# Shaping a minibinder against ribosomal protein eL18

A lone tyrosine stands among lysines and arginines at this site on eL18, a large ribosomal subunit protein from Sulfolobus acidocaldarius. The site also includes a strand and a small helical patch of alanine, isoleucine and arginine.

Target sequence: MSRGSTNIMLRKLITSLKKQDKAIWVRVAEELEAPRRKRAYINIYKINRYSKANDIIVVPGKVLGVGNLDHPVTVVALSFSKPAKEKILRSGGKVMSLYKAIQELNDFKGKTVRLMKQ

Starting 84-residue minibinder: MEEEERDLSYEEAVRVAEELRRELRERYPDLPEEPKNPLEEVLEELRRLGARPEDIKVRRLSPKNFWVRARVDGEPLYFFVNND

Backbone model:
Amino acid sequence: MSRGSTNIMLRKLITSLKKQDKAIWVRVAEELEAPRRKRAYINIYKINRYSKANDIIVVPGKVLGVGNLDHPVTVVALSFSKPAKEKILRSGGKVMSLYKAIQELNDFKGKTVRLMKQ
Amino acid sequence: MEEEERDLSYEEAVRVAEELRRELRERYPDLPEEPKNPLEEVLEELRRLGARPEDIKVRRLSPKNFWVRARVDGEPLYFFVNND
């Protein structure tokens, strides 16, 4: 497995986020520049506690599966554990990678996005 | 002398949200329903979650876009708010 291809993918993502004309993506890029050990790790129970139905949650890191989720949310992250993905989908929500989000989430007009990093 | 943009206090942010709502009302006086005001909603949600006014800081990024930071029982909360 090539270590350079993984690093290149992340660097390209960070560069792409910084080029966006949206403050949320620029801030996510800044968070992802931190060392891996300081990257965000957010469990489902925090998402549940601090979100409402149909909120958009952005995590500059990984979403983990501890806890329960009782309302639909859209969660955007660098990655998801399998239990986290399953719990978000089961609650009627959506999962999306940051790689996909910069292409598909283009309009935040009249919306609020929650950044969760710990 | 500080050159960097300063955070708005909770009370200043509430006044900004009220100004934005009033501006929309004046621009579109015939709307049957007021346009959604996301900044007001975030500020109200933070108070319902138990954030004290002194623990809420708002950075105005543009005329209608805001970075909102708060703490609730030690937990940091961050919101990007688009009031367009």

All structures here are computer models, and each effect on binding is predicted by scoring them rather than measured. Every mutant is compared with its parent, the best design so far.

## The pairing strand and its neighbours

Q: The binder's third strand pairs with the target's strand. On it, Tyr78 touches target Leu115 and Lys117, and Pro76 touches target Gln118; from the second strand, Trp67 meets target Arg27 and Leu115. What do Trp67→Tyr, Pro76→Thr and Tyr78→Glu do?

A: The mutant ranks far better and becomes the parent. Glu78 keeps the backbone hydrogen bond to target Leu115 and adds a salt bridge to Arg27, which Tyr67 only grazes. Thr76 makes no lasting contact. An acid plausibly suits this basic surface, but no one mutation can take the credit.

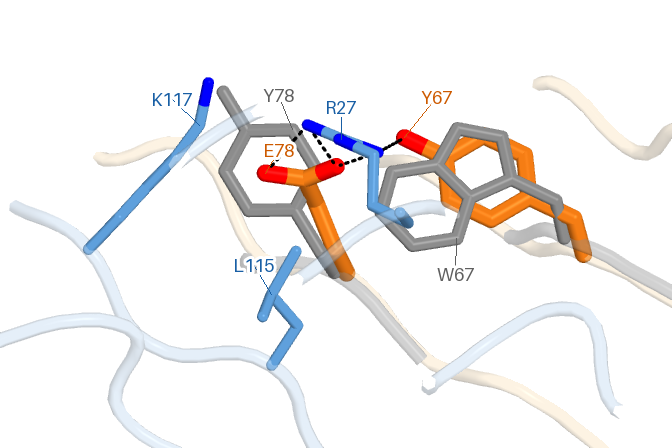
Tyr78→Glu and Trp67→Tyr, with old side chains gray, new ones orange, and target Arg27, Leu115 and Lys117 blue. Here and below, any dashes link polar atoms that lie close in one sampled model; the text counts only contacts that most of the models share.

Q: Binder Glu75 forms a salt bridge with target Lys46 and leans on Tyr50. Binder Val81 brushes target Lys111 and Thr112, while Asn82 lies against target Phe108 and Lys109. How do Glu75→Phe, Val81→Gln and Asn82→Met fare?

A: They rank far worse. Phe75 touches target Ile42, Lys46 and Gln118 without the salt bridge, Gln81 stays marginal, and Met82 reaches target Ile24 and Trp25. The binder's second helix loses several contacts. Removing the acid may contribute, though the causes cannot be separated.

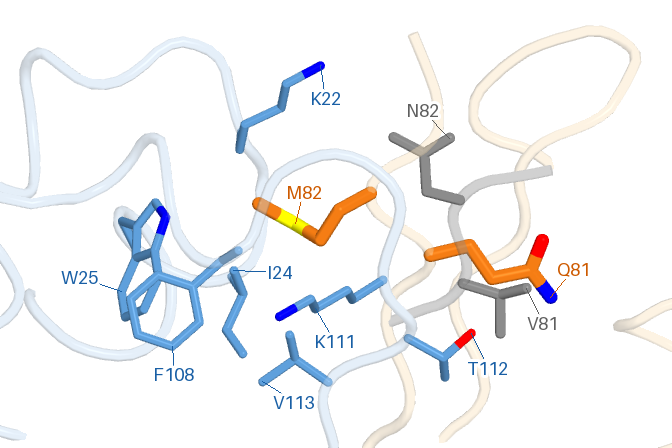
Asn82→Met and Val81→Gln with target residues including Ile24, Trp25, Phe108 and Thr112.

Q: Pro38, in the binder's second helix, rests on target Gly110; Lys57, in its first strand, has no regular partner. What follows from Pro38→Glu and Lys57→Ala?

A: This mutant ranks worse. Glu38 hydrogen-bonds to target Thr112, but binder Val42 leaves that residue and binder Glu45 leaves target Lys52. Proline may help seat the helix, although Ala57 could also matter.

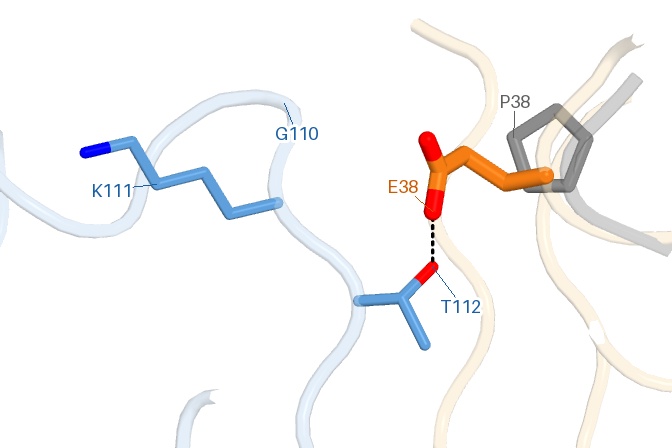
Pro38→Glu beside target Gly110, Lys111 and Thr112.

Q: What about Pro38→Trp, Glu75→Gly and Glu78→Trp, replacing the proline against target Gly110 and the acids paired with target Lys46 and Arg27?

A: The combination ranks far worse. The binder cannot be placed reliably, so contacts offer no explanation. Added bulk and lost negative charge are both possible causes.

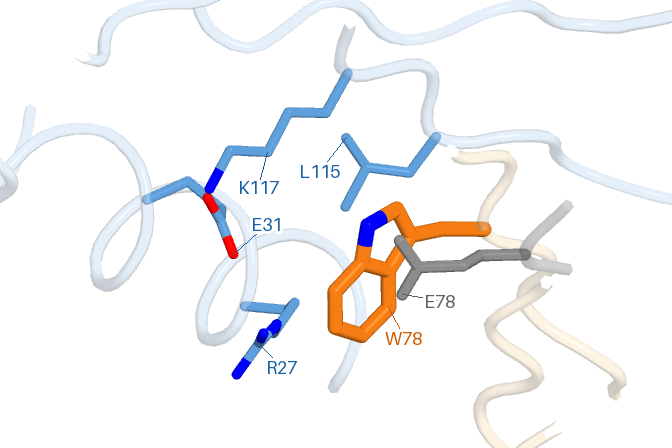
Glu78→Trp with target Arg27, Glu31, Leu115 and Lys117.

Q: Binder Phe80 nestles against target Ala23, Ile24, Arg27 and Leu115, with a backbone hydrogen bond to Val113. Binder Asn82 pairs with the backbone of target Gly110 and Lys111. What happens with Phe80→Thr and Asn82→Glu?

A: The design ranks far worse, and its position on the target is uncertain. Threonine probably cannot cover the nonpolar patch as a ring does, but its effect is not isolated.

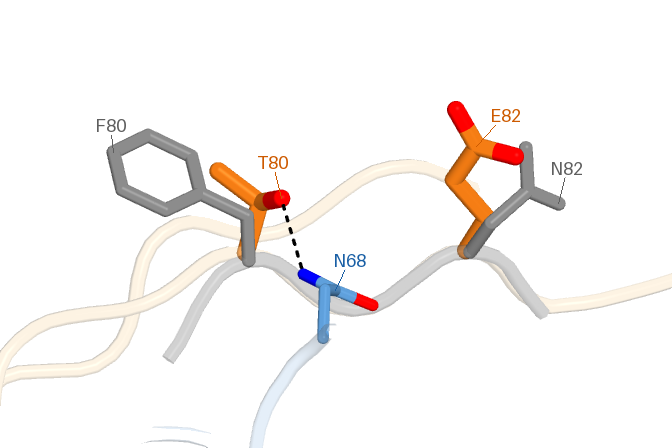
Phe80→Thr and Asn82→Glu near target Asn68, with the old binder overlaid on the new pose.

Q: Leu77, on the binder's third strand, sits against target Tyr50. Does Leu77→Ile matter?

A: Yes, it ranks worse. Ile77 still touches Tyr50 and also reaches target Arg114, so its contacts do not explain the decline. Branching nearer the backbone may fit less comfortably.

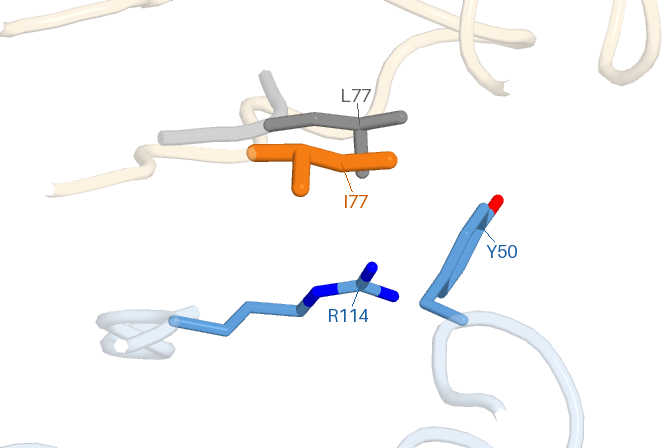
Leu77→Ile with target Tyr50 and Arg114.

Q: Binder Glu78 pairs with target Arg27 and lies along Leu115. How does Glu78→Phe compare?

A: It ranks about the same, and the parent keeps Glu78. Phe78 retains the backbone bond to target Leu115 and trades the salt bridge for contact with target Lys117. The bridge thus seems replaceable, and the earlier gain may owe something to binder Tyr67 or Thr76.

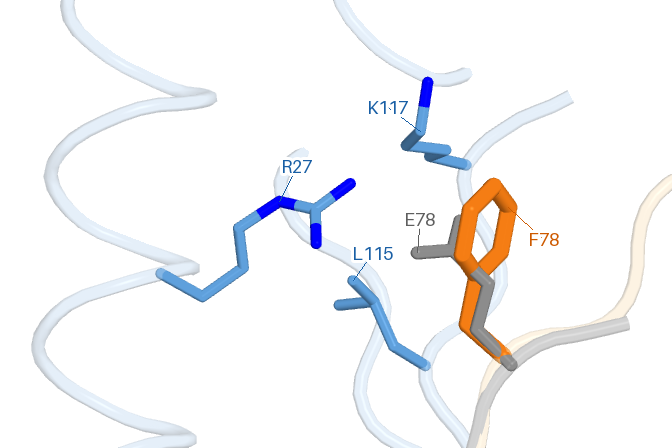
Glu78→Phe among target Arg27, Leu115 and Lys117.

Q: Binder Asn82 touches target Phe108 and Lys109. What does Asn82→Trp change?

A: The ranking is essentially level, so Asn82 stays. Trp82 meets target Ile24, Phe108 and Val113 while preserving the backbone bonds to Gly110 and Lys111. That pairing may matter more than side-chain size.

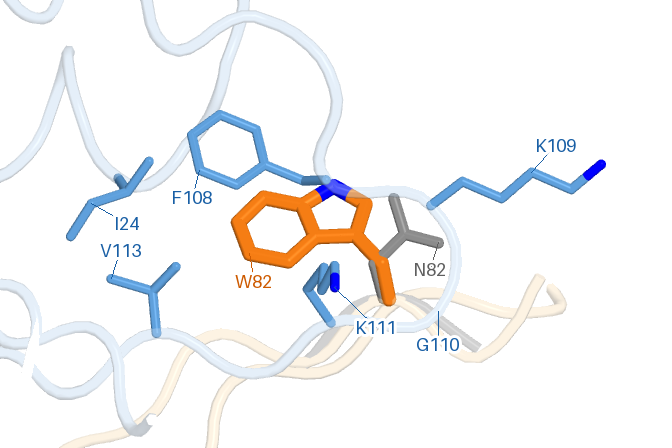
Asn82→Trp with target residues including Ile24, Phe108 and Val113.

Q: Binder Phe80 covers the patch around target Ile24, Asn82 adjoins target Phe108, and Asp84, at the binder's tail, touches target Lys109. Where do Phe80→Ile, Asn82→Ile and Asp84→Asn leave the design?

A: It ranks far worse, with no dependable placement. Since position 82 accepts tryptophan, losing the ring at 80 is a reasonable suspect, though unproven.

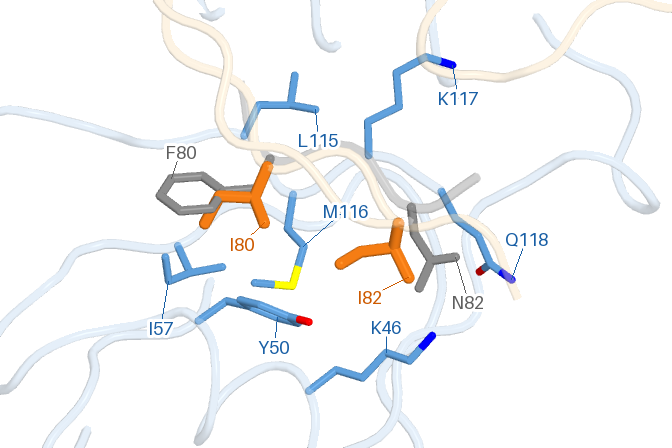
Phe80→Ile and Asn82→Ile, with the old binder overlaid on the new pose and target residues including Lys46, Tyr50 and Leu115.

Q: Binder Val81 only skims target Lys111 and Thr112. What is the effect of Val81→Trp?

A: This single mutation ranks far worse and leaves the complex poorly defined. Side chains alternate sides along a strand, so Val81 probably points away from Phe80 into a space too tight for tryptophan.

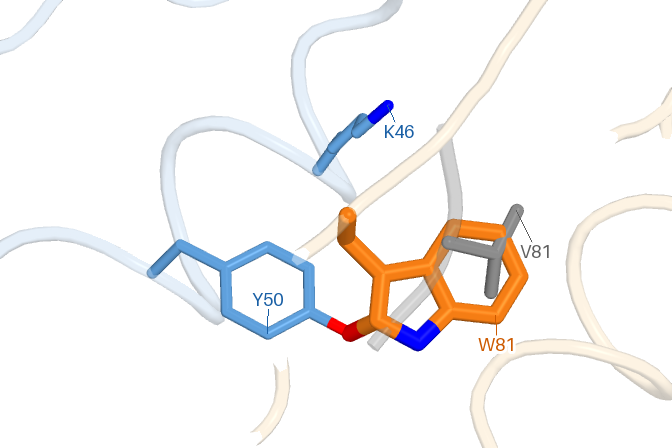
Val81→Trp with target Lys46 and Tyr50, the old binder superposed on the new pose.

## Beside the target's tyrosine

Q: Binder Glu75 bridges to target Lys46 and rests against Tyr50. What comes of Glu75→Asp?

A: It ranks better, and Asp75 is carried forward. The shorter acid keeps both interactions and adds a hydrogen bond to target Tyr50, while binder Asp73 gains a salt bridge to target Arg49. Removing one methylene group probably positions the carboxylate better for the tyrosine's hydroxyl.

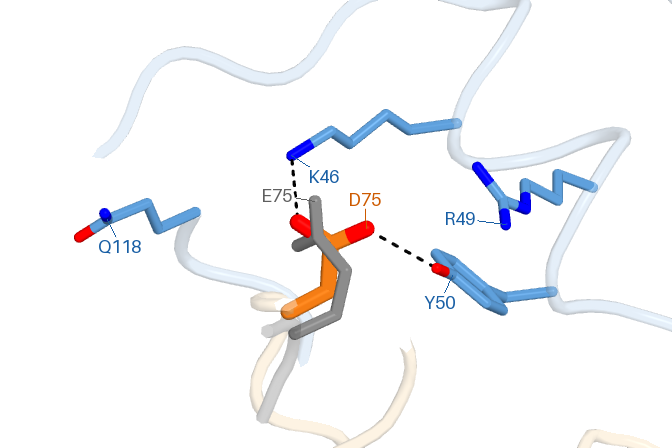
Glu75→Asp with target Lys46, Arg49, Tyr50 and Gln118.

## The strand's centre and the surrounding loops

Q: Asn37, in a binder loop, makes no consistent target contact, whereas Phe80 spans target Ala23, Ile24, Arg27 and Leu115. How do Asn37→Gly and Phe80→Ala fare?

A: The pair ranks far worse. Ala80 keeps the backbone bond to target Val113, but of the patch it reaches only Ile24. Binder Tyr67 now meets target Ala23 and Ile24, apparently without making up for the missing ring.

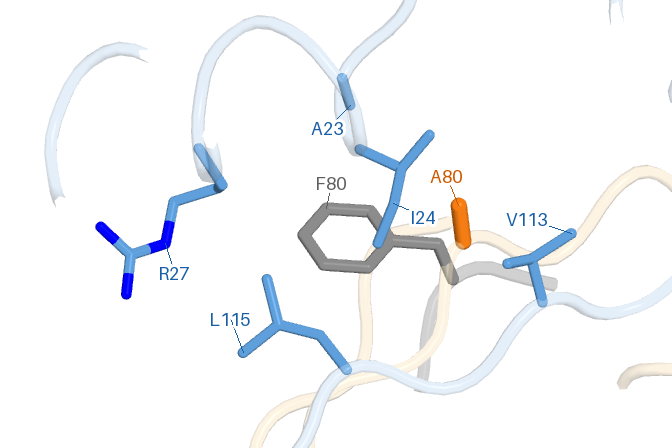
Phe80→Ala with target Ala23, Ile24, Arg27, Val113 and Leu115.

Q: Binder Pro38 meets target Gly110, Asp75 engages target Lys46 and Tyr50, and Phe80 covers the nonpolar patch. What of Pro38→Glu, Asp75→Glu and Phe80→Ile?

A: Together they rank far worse, and no trustworthy arrangement emerges. Glu75 reverses a favourable change, and the other mutations have each appeared in poorer mutants, so all may contribute.

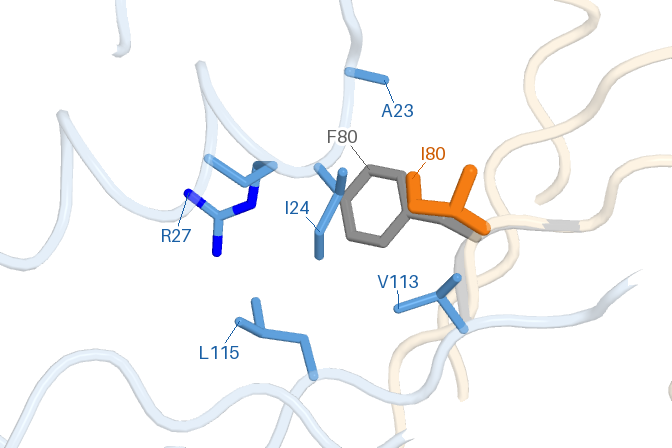
Phe80→Ile with target Ala23, Ile24, Arg27, Val113 and Leu115.

Q: Binder Phe79 lies over target Thr112 and Arg114, Asn82 touches target Phe108, and Asp84 grazes target Lys109 and Gly110. What do Phe79→Trp, Asn82→Gln and Asp84→Asn bring?

A: The mutant ranks far worse. Trp79 and Gln82 retain their predecessors' partners, and Asn84 hydrogen-bonds to the backbone of target Gly110. Binder Glu45 loses its salt bridge to target Arg114, perhaps disturbed by the larger ring, but the contacts scarcely explain so large a drop.

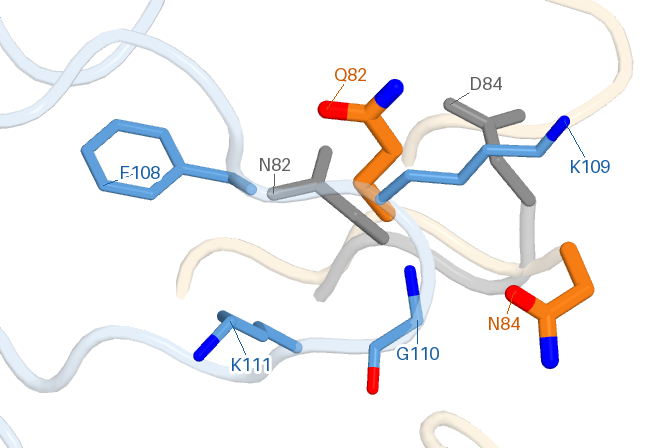
Asn82→Gln and Asp84→Asn beside target Phe108, Lys109, Gly110 and Lys111.

Q: Binder Pro38 sits on target Gly110, while binder Val81 and Asp84 lightly touch the same stretch of target. How does the design respond to Pro38→Thr, Val81→Ala and Asp84→Gln?

A: It ranks far worse. None of the new residues holds a contact, the binder shifts, and its Val42 and Phe79 leave target Thr112. The replaced residues may collectively help set its orientation.

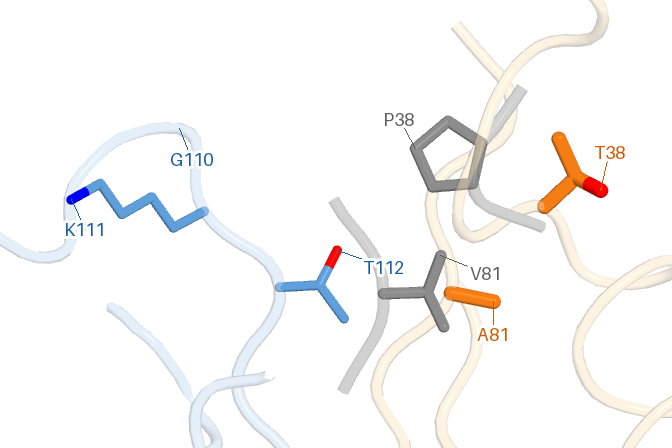
Pro38→Thr and Val81→Ala with target Gly110, Lys111 and Thr112.

Q: Binder Pro35 and Asn37 lie in the loop before the second helix, neither regularly touching the target. What results from Pro35→His and Asn37→Gly?

A: The mutant ranks slightly better, and both mutations are kept. Neither new residue engages the target, so any benefit is probably indirect, perhaps through loop flexibility. Binder Asn82 gains a hydrogen bond to the backbone of target Gly110, although the binder's own Arg27 nears the like-charged target Lys109. Tolerance of Gly37 here also points to Ala80 as the problem when those two are combined.

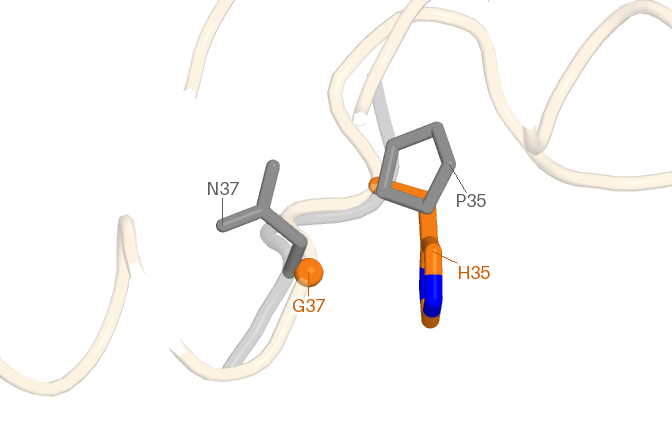
Pro35→His and Asn37→Gly, with no target residue close enough to draw.

## The whole interface

This last mutant is the best overall, ranking far better than the start with a confidently predicted interface. It carries Pro35→His, Asn37→Gly, Trp67→Tyr, Glu75→Asp, Pro76→Thr and Tyr78→Glu.

Final sequence: MEEEERDLSYEEAVRVAEELRRELRERYPDLPEEHKGPLEEVLEELRRLGARPEDIKVRRLSPKNFYVRARVDGDTLEFFVNND

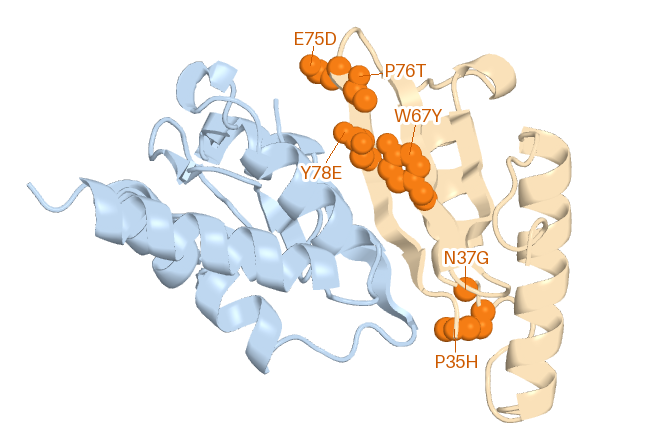
The final complex, with the target pale blue, the binder pale orange and side chains that differ from the start as orange spheres.

The predictions favour a binder strand whose positions 78, 80 and 82 pair with the target's backbone between Gly110 and Leu115. At its centre they favour Phe80 over target Ala23, Ile24, Arg27 and Leu115. Every mutant lacking that ring ranks far worse, though each also carries other mutations. Beside target Tyr50, the preference is for a short acid at binder position 75 and leucine over isoleucine at 77. Position 78 accepts glutamate or phenylalanine, and 82 accepts asparagine or tryptophan, with backbone pairing intact.

In the best model, binder Tyr67 hydrogen-bonds to target Arg27, and binder Phe79 covers target Thr112 and Arg114. The binder's second helix adds support, with Pro38 on target Gly110, Val42 on target Thr112 and Glu45 bridging to target Lys52 and Arg114. For predicted binding, avoid shrinking Phe80 or putting tryptophan at 81, and be wary of replacing Pro38, enlarging Phe79 or removing the acids at 75 and 84, changes seen only in combinations that rank worse.